Client: The target is a putative esterase from Dietzia timorensis: MDDRVRQEFLEMTKNTENLGSTLGFEYVEAGPDSVVIDVPVTAKLHQPVGIVHGGVYAAIAEEVASVAGQTWLGDRGNVVGVNNNTDFLRSVSEGTLRAVGTPIHRGRSQQLWRVEISDASGRVLATSQVRLANLTPKA

The starting minibinder is: SGLSSSAQAYLVFIRYYHRERKKLRDAGASEEELREYDEEAVRFFRLMARLMFGNSNLDVRALMQ

Predicted complex (target, then binder):
């Protein structure tokens, strides 16, 4: 990619605001069969006692599954979240979270994705199943 | 300042596209097959630009090069 084209892209997209940017999601890999993000832990992610808020894991899982599912669905429609079941297994207060999304089921009307969130040493902090509906336009 | 999460994702998708295109070529894909892959990718990147940024003005083909 040309540096000028990259700079124009950065300028045109610099003011995009969404939950992922707010929470500091950093994309590592993205494709129809897998999405991987890193999330550096900052004070914004803490609950009052100083560990990462449980809701952060659910938000990460929703993002990872939604992006992966939309990528797999392509232009055939839009995905929307239907259910997010996130189990919290271990707490942390610092470091970087790594989330990996992989498919369980990808059908005509629904998808199910597994998201596992780990620390830098590979210990699983949370695991999730996220169900998506495929909203396809009528022909 | 800084690169938004959506902008990061878009650039990561471009890296994925180039990696998959190289795999197709290395596996013996014809120029026609590569062209078809490229046009499918353009449609995908235009969709993602609309979904992620609300923006149809991005020069998707230039970004993909």
């Amino acid at each position: 990619m040309d540096d000028r084209v990259r700079q124009e892209f950065l300028e045109m997209t610099k003011n995009t605001e969404n939950l992922g940017s707010t929470l500091g999601f950093e994309y590592v890999e993205a494709g129809p069969d897998s999405v991987v993000i890193d999330v550096p832990v900052t004070a914004k992610l803490h609950q009052p006692v100083g560990i990462v808020h449980g809701g952060v894991y659910a938000a990460i899982a929703e993002e990872v599954a939604s992006v992966a599912g939309q990528t797999w669905l392509g232009d055939r429609g839009n995905v929307v979240g239907v259910n997010n079941n996130t189990d919290f297994l271990r707490s942390v207060s610092e470091g970087t979270l790594r989330a990996v999304g992989t498919p369980i089921h990808r059908g005509r009307s629904q998808q199910l994705w597994r998201v596992e969130i780990s620390d830098a040493s590979g210990r699983v902090l949370a695991t999730s199943q996220v169900r998506l509906a495929n909203l396809t336009p009528k022909a | 300042s800084g690169l938004s999460s959506s902008a990061q994702a878009y650039l990561v998708f471009i890296r994925y596209y180039h990696r998959e295109r190289k795999k197709l070529r290395d596996a013996g894909a014809s120029e026609e097959e590569l062209r078809e892959y490229d046009e499918e990718a353009v449609r995908f990147f235009r969709l993602m630009a609309r979904l992620m940024f609300g923006n149809s003005n991005l020069d998707v083909r230039a970004l993909m090069q």

Consultant: Every structure and binding outcome here is computed, and none comes from a measurement.

Client: What happens with L51->R in the binder?

Consultant: L51, in the binder's second helix, rests against target Q70. With arginine, predicted binding is reduced, so the starting design remains the baseline. R51 lies against target Q70 and N78 and hydrogen bonds to both. Those bonds may not repay the cost of partly burying a charged, flexible side chain.

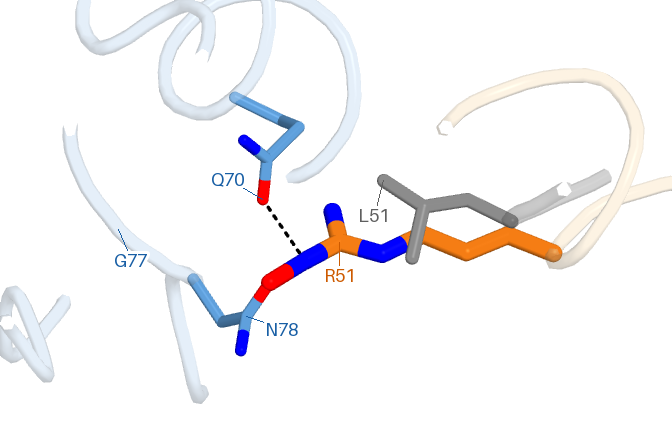
L51->R beside target Q70, G77 and N78, with the old side chain gray, the new one orange and target residues blue. Throughout, dashed lines are the polar contacts of just the one model drawn; the text counts only contacts that most of the models share.

Client: And Y17->R, in the first helix?

Consultant: Y17 has no consistent contact with the target. The design is inferior by the score and is set aside. R17 finds no partner either, but contacts shift elsewhere: binder S5 loses its hydrogen bond to the backbone of target F25 and meets target Y27, while binder F13 reaches target G31. The tyrosine may help position the helix indirectly.

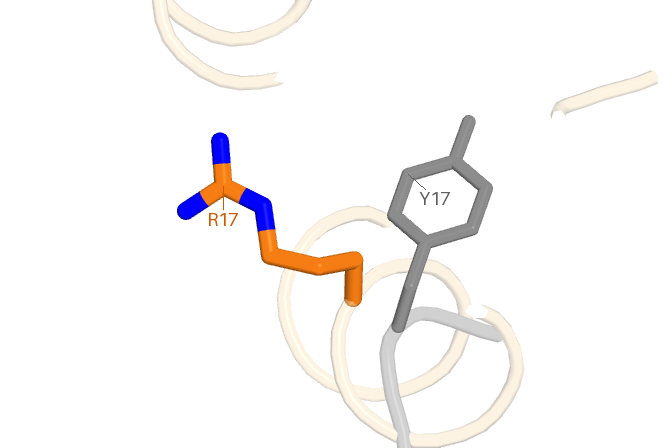
Y17->R, with no target residue near enough to draw.

Client: How does N57->D fare?

Consultant: N57 sits in a binder loop and only grazes target M12. Predicted binding is essentially unchanged, and the baseline keeps asparagine. D57 grazes the same residue, which suggests that this edge of the interface tolerates a small acidic side chain.

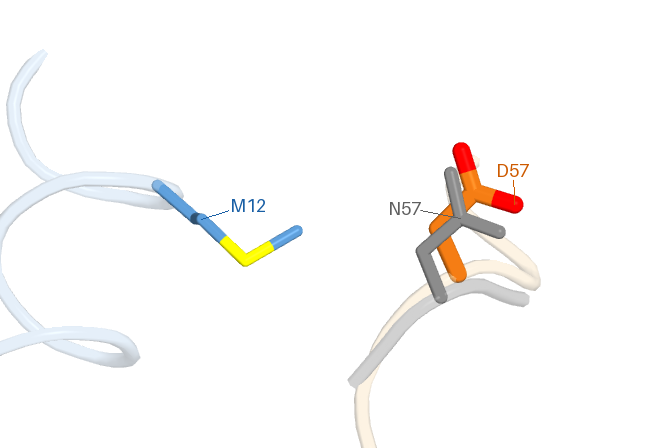
N57->D near target M12.

Client: What about adding a hydroxyl with F44->Y?

Consultant: F44, in the second helix, leans on target T71. The mutation is expected to reduce affinity and is dropped. Y44 hydrogen bonds to target T71 and touches both it and G74. A hydroxyl must shed water to enter an interface, and here that may cost more than the new bond returns.

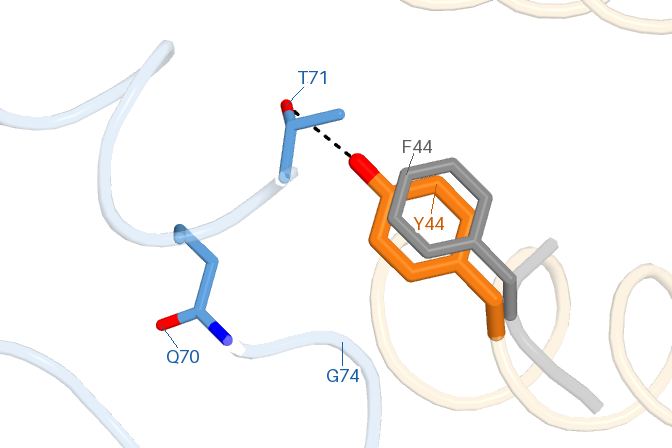
F44->Y with target Q70, T71 and G74.

Client: What does R43->Y do, one position earlier?

Consultant: R43 makes only glancing contact with target D75. The modelled interface deteriorates sharply, so arginine stays. The variant has no reliable placement on the target from which to read contacts. One possibility is that the positive charge helps by attracting the acidic D75, even without close packing.

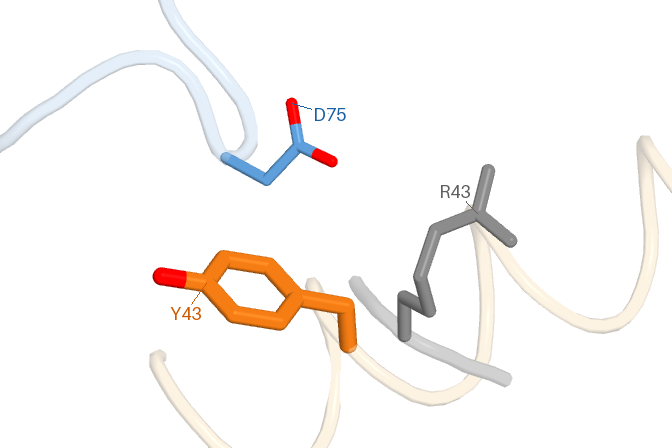
R43->Y near target D75.

Client: Suppose the mutation is V12->L.

Consultant: V12, in the first helix, sits against target Y27, E29 and A30. Predicted binding is improved, and this design becomes the baseline. L12 keeps those partners and adds target V28, so the longer hydrophobic side chain probably covers this strand more fully. Elsewhere, binder R43 settles against target D75, and binder S5 gains contact with target Y27 while losing its hydrogen bond to the backbone of target F25.

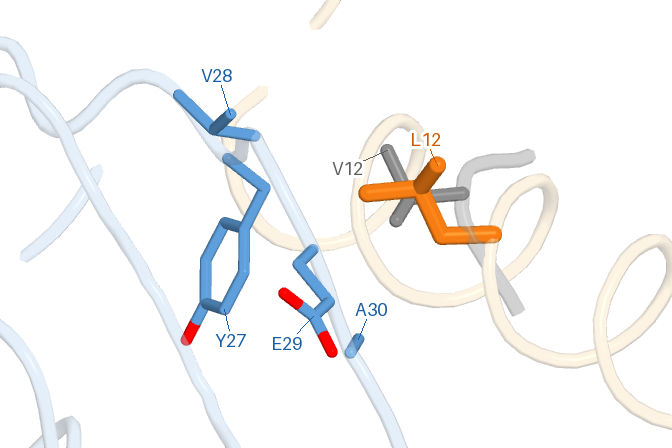
V12->L along target Y27, V28, E29 and A30.

Client: With L12 in place, what comes of L51->R?

Consultant: L51 still rests on target Q70. This time predicted binding is greatly reduced, and leucine is retained. No dependable bound arrangement emerges. Arginine has now lost in both backgrounds, which suggests that the position suits a nonpolar side chain despite its polar neighbor.

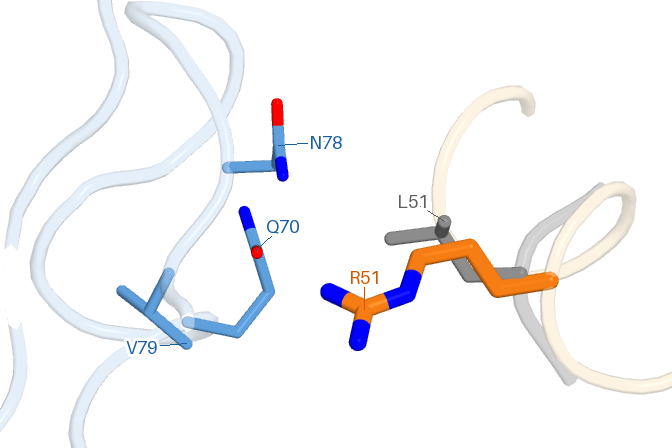
L51->R overlaid on the earlier design's pose, with target Q70, N78 and V79.

Client: What is the effect of N55->S?

Consultant: N55 is a loop residue without a lasting target contact. The design is far inferior by the score and is not kept. Its position on the target becomes uncertain, and the contacts do not explain why. Asparagine can adopt backbone shapes that most residues find awkward, so it may support the loop.

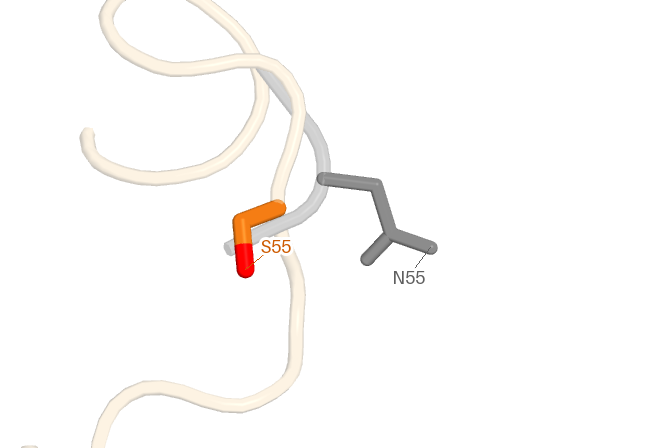
N55->S overlaid on the earlier design's pose, with no target residue close enough to show.

Client: And exchanging isomers, with I14->L?

Consultant: In the current baseline, I14 of the first helix just brushes target M1. The two designs are about level by the score, so isoleucine stays. L14 brushes M1 too, and side-chain branching probably matters little in so light a contact.

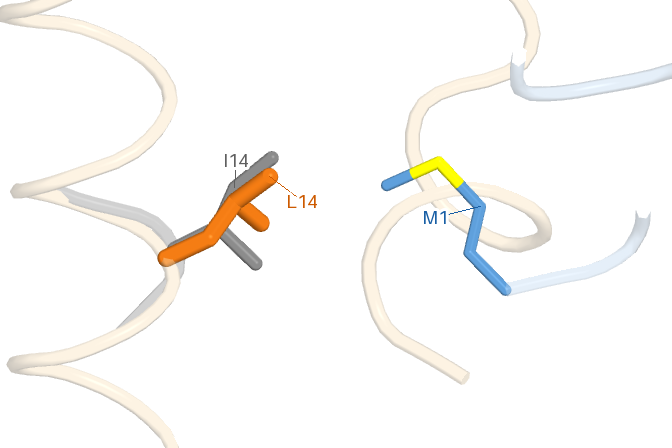
I14->L beside target M1.

Client: How about L47->M?

Consultant: L47, in the second helix, lies against target D75. Expected affinity is about the same, and the mutation is not carried forward. M47 keeps that contact and extends to target Q70 and G74. Its wider reach may be offset by the cost of ordering a more flexible side chain.

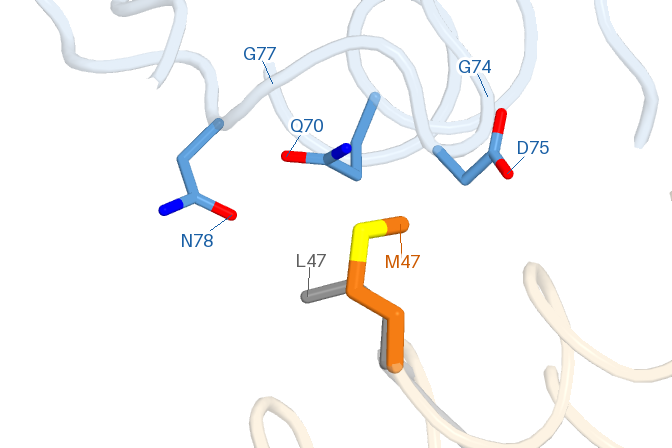
L47->M among target Q70, G74, D75, G77 and N78.

Client: What follows from F53->I?

Consultant: F53, also in the second helix, nestles against target F9, T13 and T16. The mutation is expected to reduce affinity severely, so phenylalanine remains. The variant cannot be placed with confidence. A shorter, beta-branched side chain probably cannot span the patch that the flat ring covers.

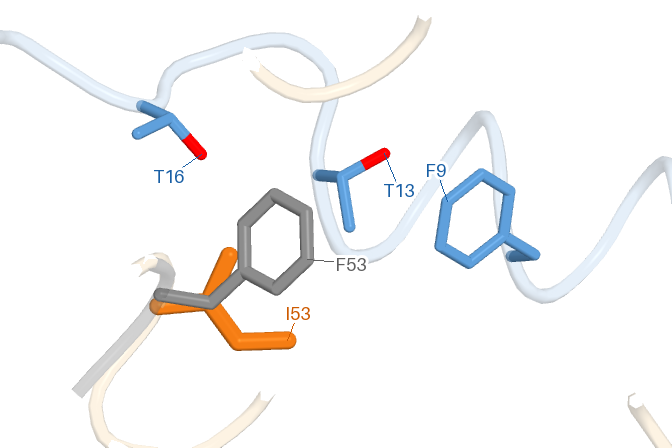
F53->I superimposed on the earlier design's pose, with target F9, T13 and T16.

Client: Back in the loop, what does N57->K give?

Consultant: N57 has only its faint contact with target M12. Predicted binding falls steeply, and the baseline stands. There is no trustworthy complex to inspect. Since aspartate is tolerated here, lysine's positive charge or greater length may be responsible, though the contacts cannot settle which.

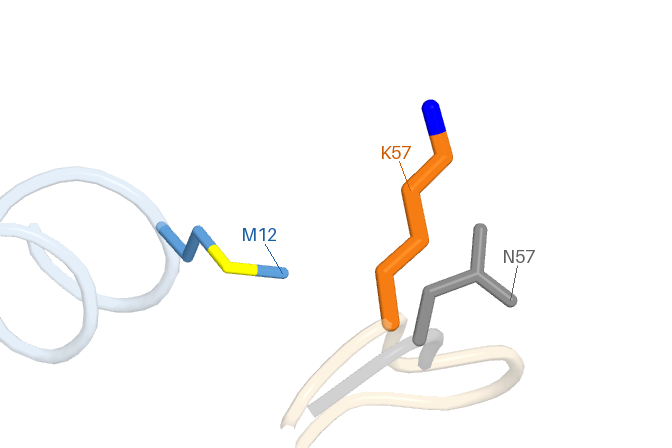
N57->K superimposed on the earlier design's pose, near target M12.

Client: What about a larger ring, with Y10->W?

Consultant: Y10, in the first helix, presses against target F9. The modelled interface deteriorates badly, and tryptophan is not adopted. W10 still meets F9. Binder A7 gains target T13 and binder F53 gains target M12, but binder L3 loses target L10. The bulkier ring may shift how the binder sits on this target helix.

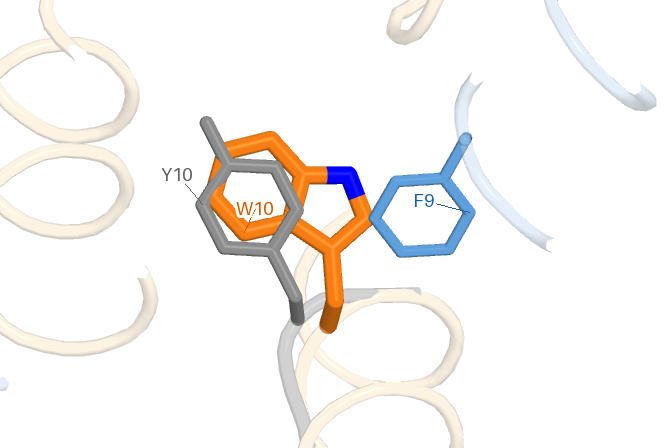
Y10->W against target F9.

Client: How does A7->F compare with the baseline?

Consultant: A7, a helical turn away, also touches target F9. The design is much inferior by the score, so alanine stays. The prediction yields no well-defined binding mode. Alanine probably fits where the two helices approach closely, leaving too little room for a phenyl ring.

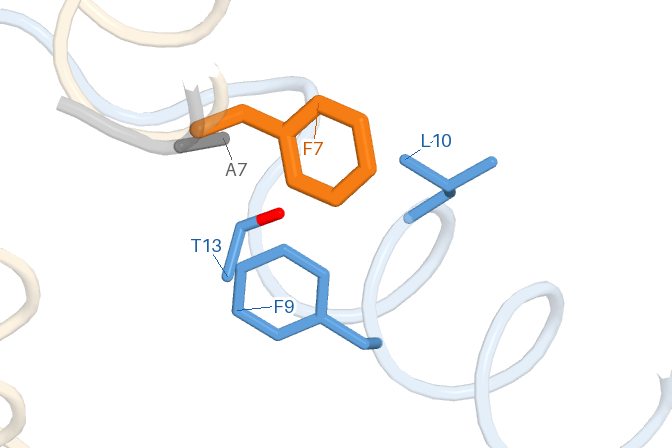
A7->F laid over the earlier design's pose, with target F9, L10 and T13.

Client: And S6->R, next to it?

Consultant: S6 hydrogen bonds to N18 in a target loop. Predicted binding is strongly reduced, and serine is kept. Where the variant would sit is unclear. A long, charged arginine is unlikely to reproduce serine's short-range bond, and it may crowd the loop as well.

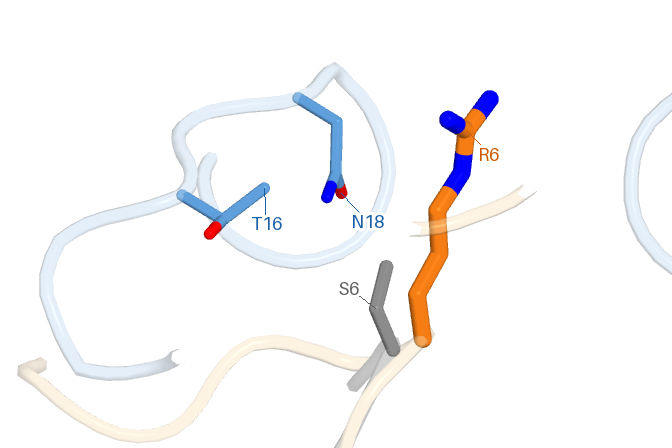
S6->R near target T16 and N18.

Client: What does Y10->E do?

Consultant: Y10 lays its ring against target F9. A large loss of affinity is expected, so the baseline holds. No convincing complex is predicted. Glutamate removes the aromatic surface and puts a charge beside a hydrophobic ring, which is probably a poor match.

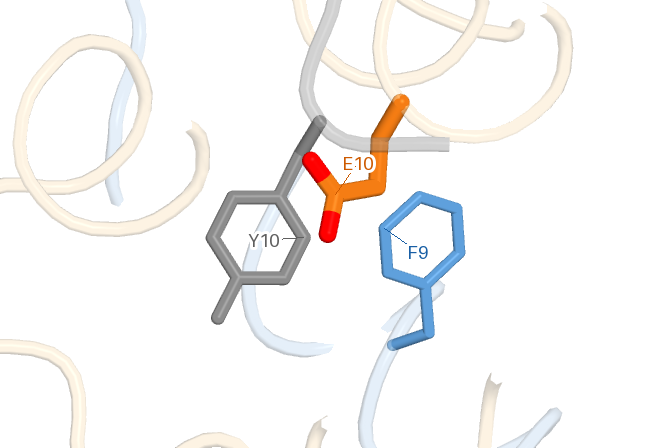
Y10->E beside target F9.

Client: What happens with F13->L?

Consultant: F13, in the first helix, contacts target A30, V67 and T71. Predicted binding is greatly improved, and this design, which also carries L12, becomes the baseline. L13 keeps target A30 and T71 but no longer reaches V67. Binder S5 gains a hydrogen bond to target S21, while binder L12 loses target A30. The smaller side chain may let the helix seat more comfortably, although the contacts alone do not account for so large a gain.

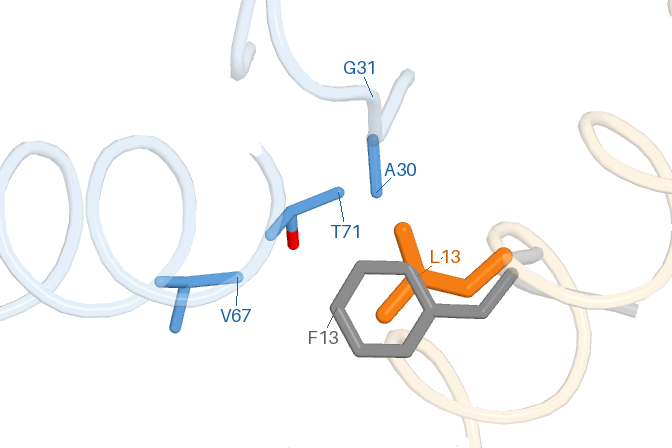
F13->L with target A30, G31, V67 and T71.

Client: On that baseline, how does Y10->F fare?

Consultant: Y10 still leans on target F9. Predicted binding is effectively unchanged, and tyrosine stays. F10 makes the same contact, so the hydroxyl seems dispensable. Taken with tryptophan and glutamate, this points to a preference for an aromatic ring of about this size.

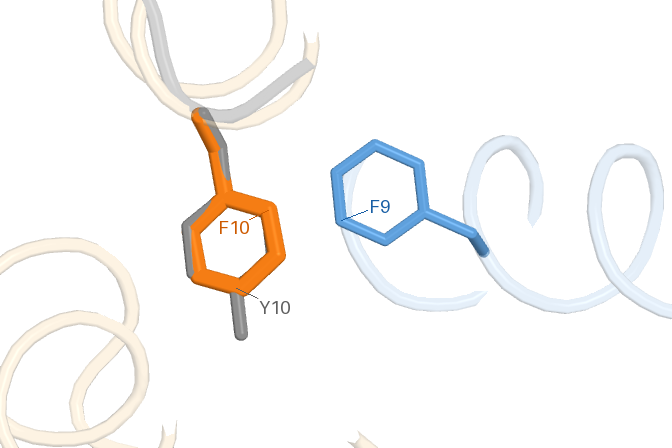
Y10->F against target F9.

Client: And N57->D in this background?

Consultant: N57 continues to skim target M12. The modelled interface is about as good as before, and the mutation is not taken up. D57 skims M12 as well, again suggesting that a side chain shaped like asparagine is accepted even with a negative charge.

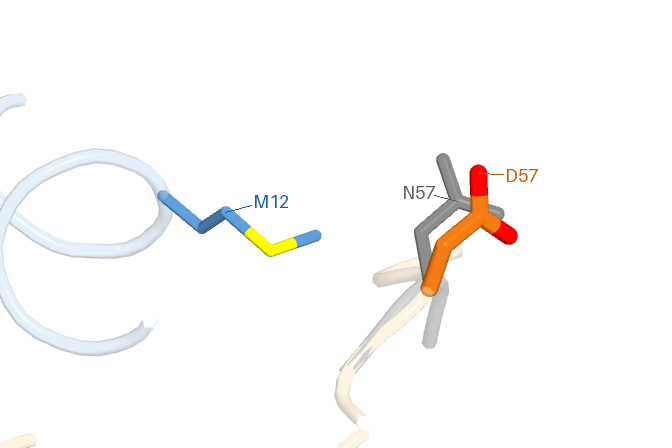
N57->D next to target M12.

Client: Which design is best overall?

Consultant: The one carrying V12->L and F13->L. It is far superior to the start by the score, and its interface is predicted with confidence. Its sequence is: SGLSSSAQAYLLLIRYYHRERKKLRDAGASEEELREYDEEAVRFFRLMARLMFGNSNLDVRALMQ

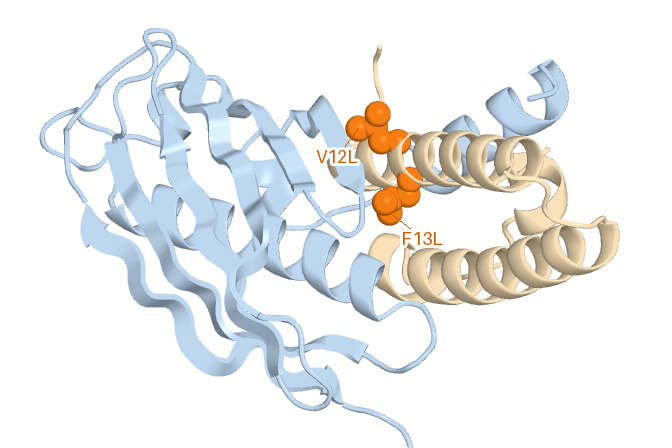
The whole final complex, with the target pale blue, the binder pale orange and the side chains from V12->L and F13->L as orange spheres.

Client: What does this target want from a binder?

Consultant: The predictions favor leucine at binder positions 12 and 13, the first along the target strand from Y27 to E29 and the second against target A30 and T71. Fit seems to count for more than size, since one gain enlarges a side chain and the other shrinks one.

Around target F9, they favor a small residue at binder position 7, tyrosine or phenylalanine at 10, and phenylalanine at 53. Binder L11, L58 and L63 complete that hydrophobic cluster, though no mutation tests them. Binder S5, S6 and Q8 supply hydrogen bonds to target S21, N18 and the backbone of Y27, respectively. In the second helix, the favored residues are R43, which forms a salt bridge with target D75 in the best design, F44 against target T71, and L51 against target Q70. Binder position 14 also accepts leucine, 47 methionine and 57 aspartate.

The predictions argue against bulky replacements at binder positions 6, 7 and 10, glutamate at 10, arginine at 51 and lysine at 57. They also favor keeping binder Y17 and N55, although neither has a steady target partner. Extra hydrogen bonds are no guarantee of progress: at 44 and 51, the nonpolar side chains give better predicted binding than the polar ones that add them.